# Nanobody design against a bacterial SRPBCC domain protein

The target was a bacterial SRPBCC domain-containing protein, possibly one domain of a longer chain. The site was a largely polar surface of helices and loops bordered by a short strand. All structures and effects here were predicted, and no binding measurements were involved.

Target sequence: MLEIAHRIGIKAPVAQVYQALATPEGVAGWWTEETDGDRHPGGILQLRFTANGEDRGAMQMKLRELQPSSLVLWEVLARPPEWTGTHIRFALHQEGEYSIVLFTHDGWGERAEFIRHCNTKWAMFLMSLKSLLETGSGQPSPRDIKIDEWN

Starting nanobody: QVQLVESGGGLVQAGGSLRLSCAASGNIPFLFTMGWYRQTPGSQRELVATIRRILGGPAGNTNYVDSVKGRFTISGDNAKNTVYLQMSSLKPEDTAVYYCNLAGVKVRGSEEKNYWGQGTQVTVSS

A model of the two together, with the target as the first chain:
């Protein structure tokens, strides 16, 4: 089974890291400004990345597990097709001054180049999350760095 | 609901300094922007300065209107939901009622929520 995995340390209280992952306004601070939805287990997050002015519908995540200061687990319900049925997991723990985020995006089929693109973008958005929590400012879409023609 | 209470206004001579405070309370969102606006009679409220905030966390990016750059500083208290406007080198044209504002992050399909304080008078005598 193919997966994207990252480890990142954030100098902020683990409860704040959790809030940035578990609430629509938190996610809007580091991933995409166009985030709306629920903050309870079983709820839905809706997210939009605007590209070339074209409306392709909202990306939808089911909030499968929300364990305060410990775990956020999303299931991708819709968009893009390559992501549908995959799982995105943020596991949190403390190591000294750092709140450690263990990130996993798994359930991929065979995807030679698209997975590589997403791997880079996830690393960049995790740095955006770190910046949000350590400095008060992230770089969510549309202010994120574009890495290629896929965005 | 969010309530905002301004303080620190008053009368000061040109070239002097004042520090305004705004305390926010109520159901404050995790990510928000606070700012100061000012208004003279017969005019619309004018933006003075804004600062990005995380509930209980560090203050983020600041923005200023050109007429106050280098003279005014907006800052936030990480432990409190309070913002400050340090005003220096005050001029008679800075005379106005100063209003604190709190705005939630705009999300798709929702109305941007804005909350305002009652205002505090700043008067700069020549």
């Amino acid at each position: 089974m193919l997966e994207i995995a990252h480890r990142i340390g954030i100098k902020a209280p683990v409860a704040q890291v959790y809030q940035a992952l578990a609430t629509p306004e938190g996610v809007a601070g580091w991933w995409t400004e166009e985030t709306d939805g629920d903050r309870h287990p079983g709820g839905i997050l809706q997210l939009r990345f605007t590209a070339n002015g074209e409306d392709r519908g909202a990306m939808q995540m089911k909030l499968r597990e929300l364990q305060p200061s410990s775990l956020v687990l999303w299931e991708v319900l819709a968009r893009p097709p390559e992501w549908t049925g995959t799982h995105i997991r943020f596991a949190l723990h403390q190591e000294g001054e750092y709140s450690i985020v263990l990130f996993t995006h798994d359930g991929w089929g065979e995807r030679a180049e698209f997975i590589r693109h997403c791997n880079t973008k996830w690393a960049m958005f995790l740095m955006s999350l770190k910046s949000l929590l350590e400095t008060g400012s992230g770089q969510p879409s549309p202010r994120d760095i574009k890495i290629d023609e896929w965005n | 609901q969010v309530q905002l209470v301004e303080s620190g206004g008053g009368l000061v001579q040109a070239g002097g300094s004042l520090r305004l405070s705004c305390a926010a309370s109520g159901n404050i969102p995790f990510l928000f922007t606070m700012g100061w606006y000012r208004q003279t009679p017969g005019s619309q409220r004018e933006l003075v300065a804004t600062i990005r905030r995380i509930l209980g966390g560090p203050a983020g990016n600041t923005n200023y209107v050109d007429s106050v750059k280098g003279r005014f500083t907006i800052s936030g208290d990480n432990a409190k939901n309070t913002v400050y406007l340090q005003m220096s080198s005050l001029k008679p044209e800075d005379t106005a009622v100063y209003y604190c504002n709190l705005a939630g992050v705009k999300v798709r399909g929702s109305e941007e929520k804005n909350y305002w304080g009652q205002g505090t008078q700043v008067t700069v005598s020549s």

Numbering runs sequentially along each chain, without an antibody scheme. In the starting model, the binder's CDR1 lay against target Q19, A20, E25 and G26. CDR2 reached target Q16 and the stretch from L132 to G136, while CDR3 met target E34, T35, D36 and R48. All edits were in the binder. Each variant was built on and compared with the reference, meaning the best design up to that point.

## 1. P29→N + L55→I + P58→V

Under P29→N + L55→I + P58→V, predicted affinity moved sharply downward. Binder P29 had grazed target E25, the L55 backbone had hydrogen-bonded to target Q16, and P58 had rested on target T135. The variant could not be placed reliably. Removing both prolines may have loosened the loops, but no edit could be blamed individually.

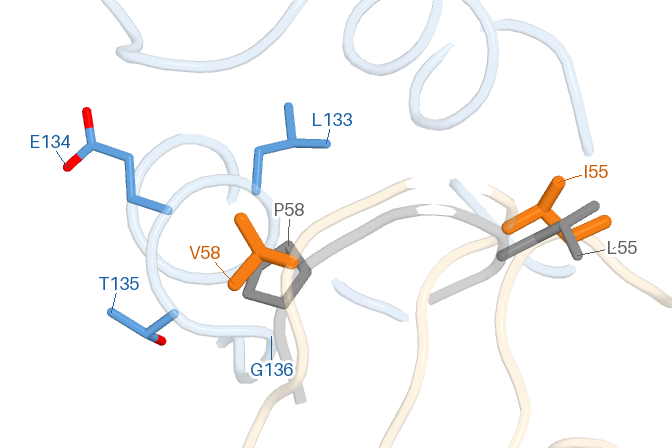
Binder P58→V and L55→I with target L133, E134, T135 and G136; old side chains are gray, new ones orange and target residues blue. Only one of the repeated predictions is pictured each time, with dashes for its possible hydrogen bonds; only those that persist from model to model count as bonds in the text.

## 2. G56→P

Relative to the reference, G56→P greatly weakened the modelled association. The backbone of this CDR2 glycine had hydrogen-bonded to target Q16, and no dependable pose emerged with proline. Proline lacks an amide hydrogen and restricts backbone angles, either of which could have disrupted the turn.

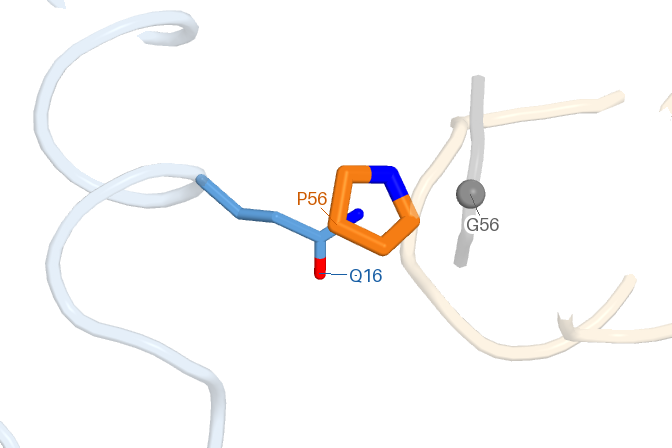
Binder G56→P, overlaid on the reference pose, with target Q16.

## 3. F30→H

F30→H in CDR1 produced much looser predicted binding. The phenylalanine had lain against target Q19, A20, E25 and G26, with its backbone hydrogen-bonded to E25. With histidine, the binder's position was uncertain. A smaller, more polar ring probably covered this helical patch less well.

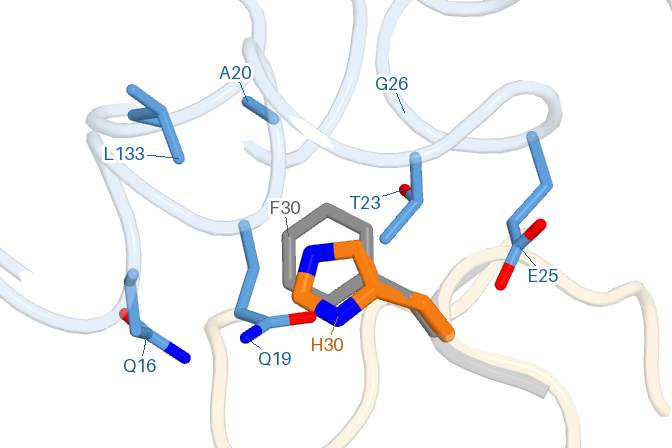
Binder F30→H, overlaid on the reference pose, with target Q19, A20, E25 and G26.

## 4. L31→I

L31→I appeared to leave predicted affinity lower. This CDR1 leucine had packed against target E25, whereas the variant had no trustworthy pose. Isoleucine is equally large but branches next to the backbone, so shape may have mattered more than hydrophobicity.

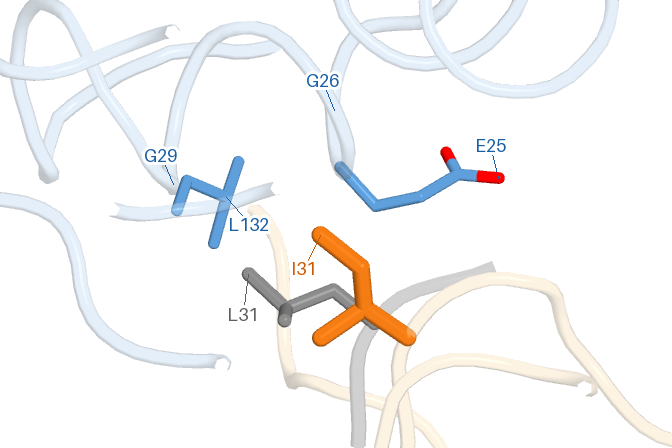
Binder L31→I with target E25, G26, G29 and L132.

## 5. F30→Y

Here F30→Y lowered computed binding substantially. Tyrosine retained the ring that had covered target Q19, A20, E25 and G26, yet the complex could not be modelled with confidence. Its added hydroxyl may have lacked room or a hydrogen-bonding partner.

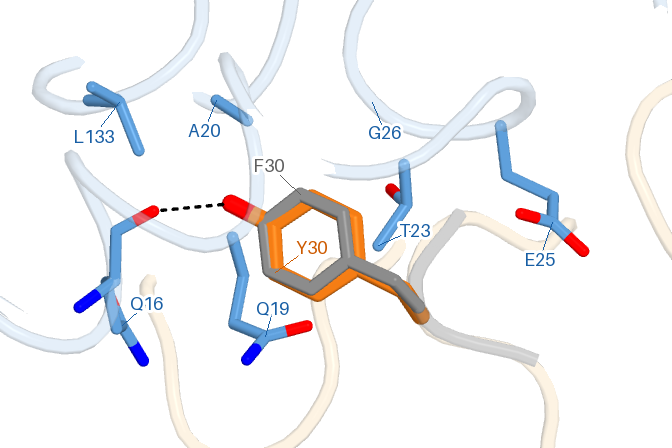
Binder F30→Y with target Q19, A20, E25 and G26.

## 6. F30→I

With F30→I, the binder was expected to hold the target far less avidly. No reliable arrangement replaced the phenylalanine's packing around target A20 and G26. Those small residues leave the helical backbone accessible to a flat ring, which a branched aliphatic side chain presumably could not imitate.

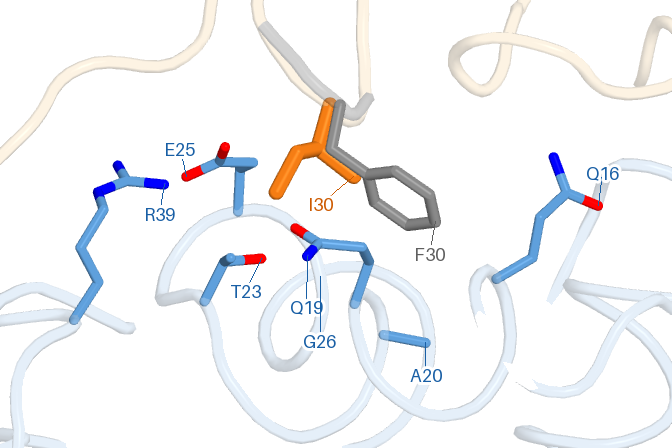
Binder F30→I, overlaid on the reference pose, with target Q19, A20, E25 and G26.

## 7. F30→P

Under F30→P, modelled affinity fell steeply, and the binder's placement became unclear. Proline removed the aromatic surface and constrained the backbone that had hydrogen-bonded to target E25. Together with the earlier substitutions, this suggested a close fit specific to phenylalanine.

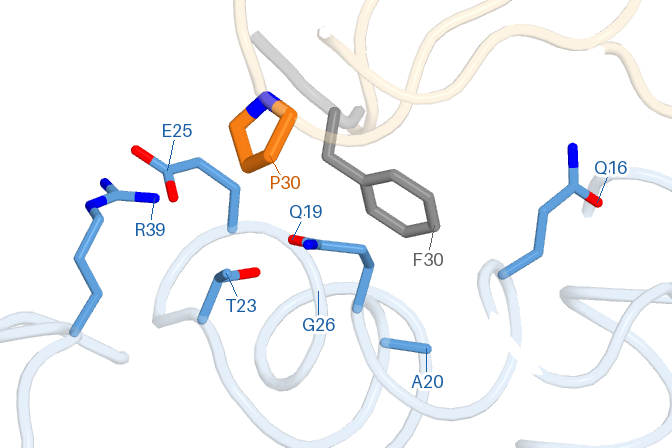
Binder F30→P with target Q19, A20, E25 and G26.

## 8. G57→L

Relative to the reference, G57→L severely weakened the predicted association. This CDR2 glycine had only brushed target Q16, but the leucine variant lacked a credible pose. Glycine may have allowed a tight bend or close approach that a bulky side chain prevented.

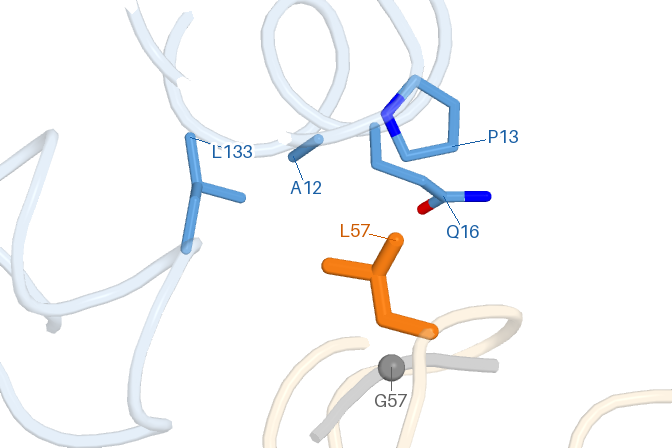
Binder G57→L with target A12, P13, Q16 and L133.

## 9. V107→H

V107→H in CDR3 produced roughly equivalent predicted binding. Valine had packed against target T35 and D36. Histidine instead lay against E25 and T35 and hydrogen-bonded to the T35 backbone, while binder F30 lost its packing on E25. Gains and losses may have cancelled, and the edit was not kept.

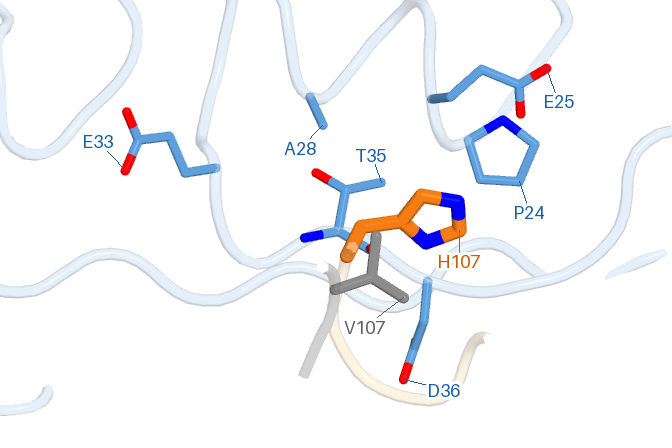
Binder V107→H with target E25, T35 and D36.

## 10. G57→T

G57→T left computed affinity much lower. The glycine's light touch on target Q16 gave way to an unresolved pose. Threonine is smaller and more polar than leucine but also fared badly, suggesting that this position needed glycine's flexibility or its lack of a side chain.

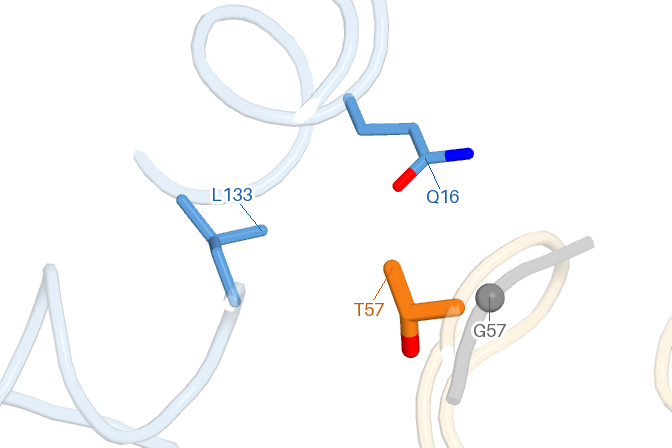
Binder G57→T with target Q16 and L133.

## 11. P29→R + F30→Y + K106→Y

Here P29→R + F30→Y + K106→Y lowered predicted binding drastically, with no reliable complex. Binder P29 and K106 had made only glancing contact with target E25 and E33, respectively. F30→Y had already caused a large drop alone and could account for this one, leaving the other edits' effects unknown.

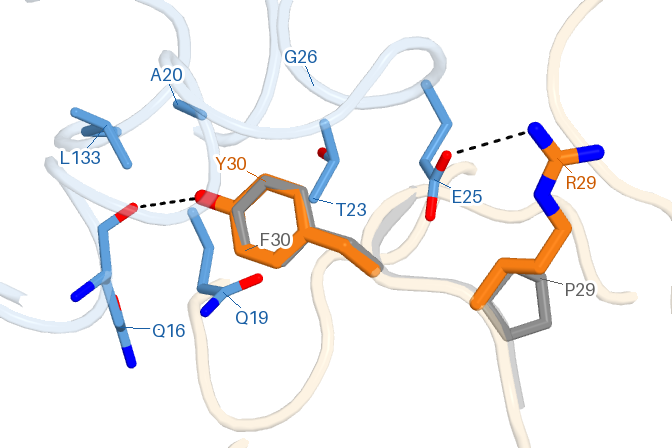
Binder F30→Y and P29→R with target Q19, A20, E25 and G26.

## 12. P29→Y + F30→L + P58→M

With P29→Y + F30→L + P58→M, the binder was predicted to bind far less avidly. Its pose was too uncertain to assign contacts. Losing the ring over target A20 and G26 was a plausible cause, although the prolines beside target E25 and T135 were replaced at the same time.

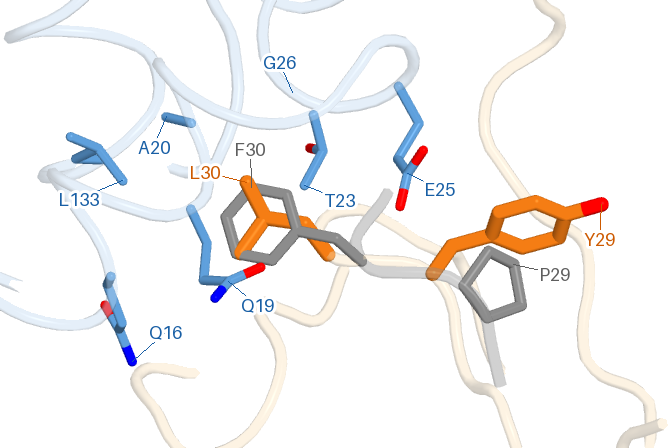
Binder F30→L and P29→Y with target Q19, A20, E25 and G26.

## 13. I54→M

Under I54→M, predicted affinity moved upward. In CDR2, isoleucine had packed against target L132 and G136. Methionine contacted L132 and L133, and binder L31 also gained packing on L132. The longer, flexible side chain probably fitted these leucines better, drawing CDR1 and CDR2 around a shared hydrophobic patch. This variant became the reference.

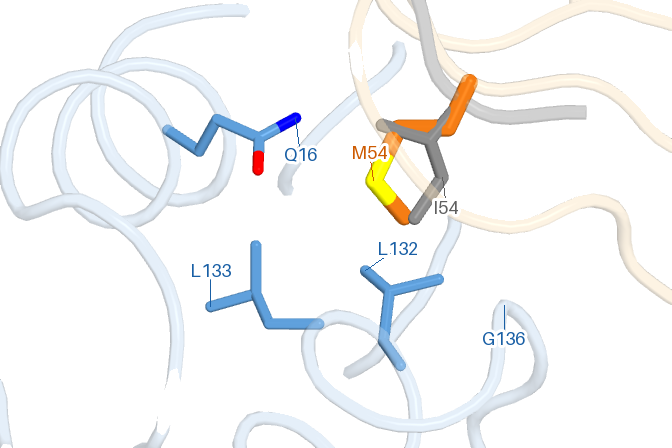
Binder I54→M with target L132, L133 and G136.

## 14. I28→L + P29→S + K106→R

Relative to the reference, I28→L + P29→S + K106→R strengthened the modelled association. Binder position 28 had no persistent target contact with either residue, and S29 packed against target E25 as P29 had in the reference. At binder position 106, a faint contact shifted from target T35 to E33. Arginine could suit these acidic surroundings, but the contacts did not explain the gain or single out an edit. All three were carried forward.

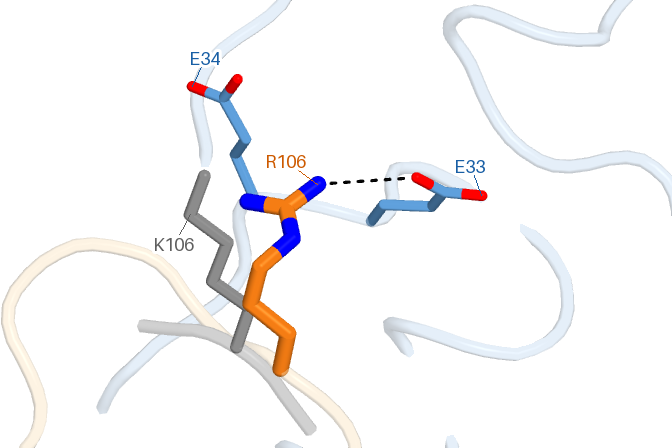
Binder K106→R with target E33 and E34.

## 15. A103→G

A103→G in CDR3 produced essentially unchanged predicted binding. Neither residue made lasting contact with the target, so the methyl group apparently mattered little. Binder P58 picked up packing on target G136 without evident benefit, and the reference kept alanine.

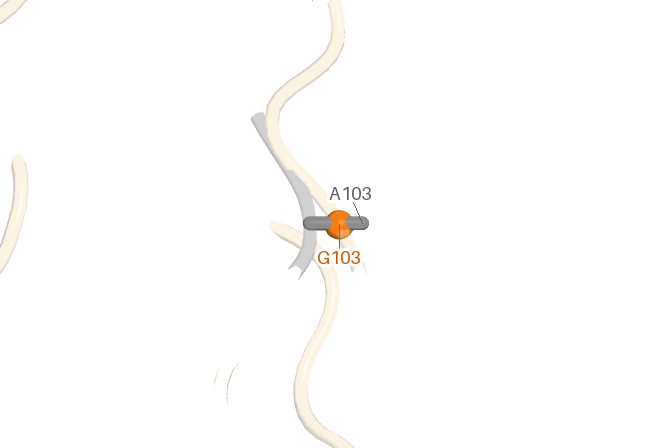
Binder A103→G, with no target residue near enough to draw.

## 16. L31→I + L55→F + V105→L

L31→I + L55→F + V105→L left expected affinity lower. Binder I31 retained the packing on target E25 and L132, and F55 retained the backbone hydrogen bond to target Q16. L105 lost valine's marginal contact with target A28. These small differences explained little. L31→I had been unfavorable alone and may have contributed again, but it was not isolated here.

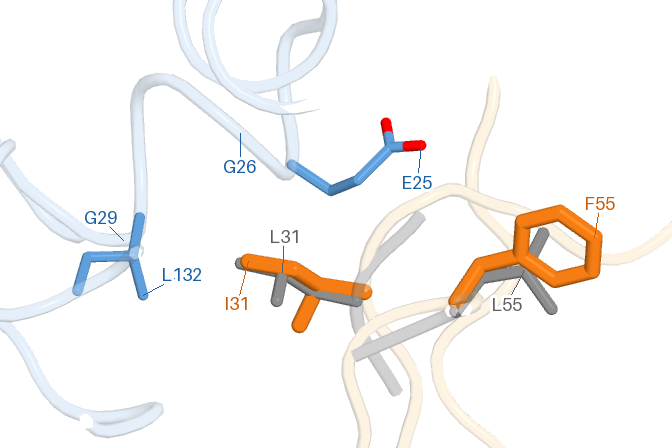
Binder L31→I and L55→F with target E25, G26, G29 and L132.

## 17. F30→L + P58→S + S110→K

Here F30→L + P58→S + S110→K lowered modelled binding markedly, and the pose was indeterminate. Binder P58 had packed against target T135, and S110 had skimmed target D36. A lysine near that aspartate might seem attractive, but any benefit could have been masked by losing F30, whose replacement had always accompanied a large drop.

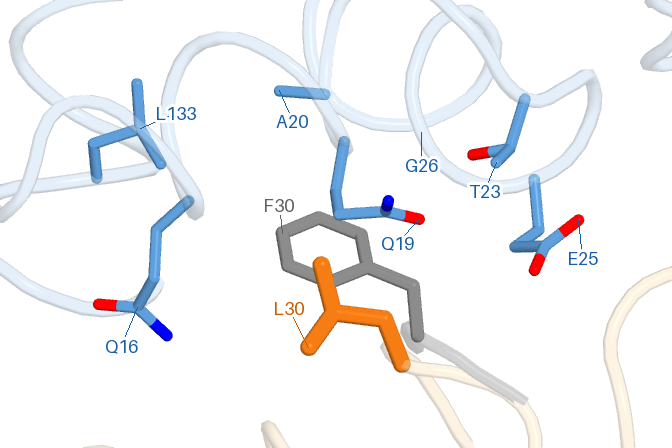
Binder F30→L, overlaid on the reference pose, with target Q19, A20, E25 and G26.

## 18. T33→I

With T33→I, the binder was predicted to bind more avidly. This CDR1 position had no stable target contact before or after. Elsewhere, binder L31 gained packing on target G26 and binder V105 on target E25, although binder R52 came near the like-charged target R143. The more hydrophobic isoleucine may have acted indirectly, by supporting the neighboring loops. The edit was kept.

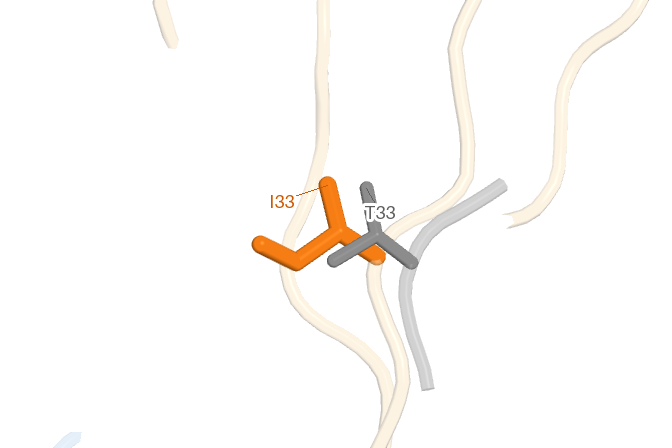
Binder T33→I, with no target residue near enough to draw.

## The resulting design

The best design was variant 18, carrying I28→L + P29→S + T33→I + I54→M + K106→R. Its predicted binding was far better than that of the starting nanobody, and its interface was modelled with confidence.

Final nanobody: QVQLVESGGGLVQAGGSLRLSCAASGNLSFLFIMGWYRQTPGSQRELVATIRRMLGGPAGNTNYVDSVKGRFTISGDNAKNTVYLQMSSLKPEDTAVYYCNLAGVRVRGSEEKNYWGQGTQVTVSS

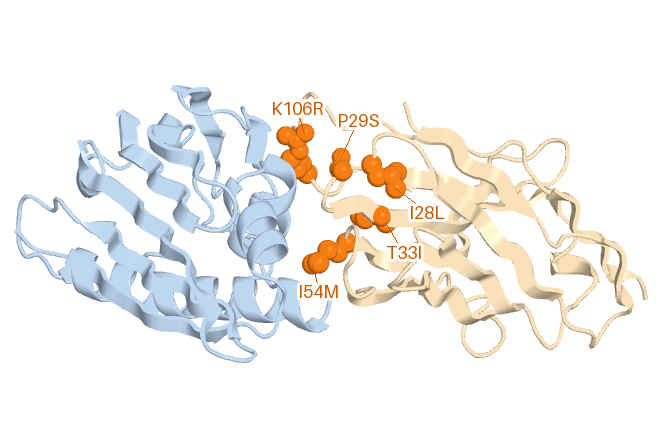
The whole final complex, with the target pale blue, the binder pale orange and side chains that differ from the start shown as orange spheres.

## What the predictions favor

The predictions favored phenylalanine at binder position 30, covering target Q16, Q19, A20, E25 and G26, with a backbone hydrogen bond to E25. Leucine at binder 31 and flexible, hydrophobic methionine at 54 shared target L132, and isoleucine at 33 appeared to help from outside the interface. In CDR2, the glycines at 56 and 57 were best left in place, beside the L55 backbone bond to target Q16. Binder P58 rested on target T135, and framework N61 hydrogen-bonded to target S137.

The target's acidic stretch was met by basic and polar side chains. In the final model, binder R52, R106 and R108 formed salt bridges with target E33, D36 and E34, respectively. Binder S110 hydrogen-bonded to D36, and the V107 backbone to that of E33. These contributions were not isolated, and the same arginines lay near target R143, R39 and R48, so more positive charge would not necessarily help.

The changes to avoid, according to the predictions, were replacing binder F30 (even with tyrosine), putting isoleucine at 31, introducing proline at 56 and adding a side chain at 57.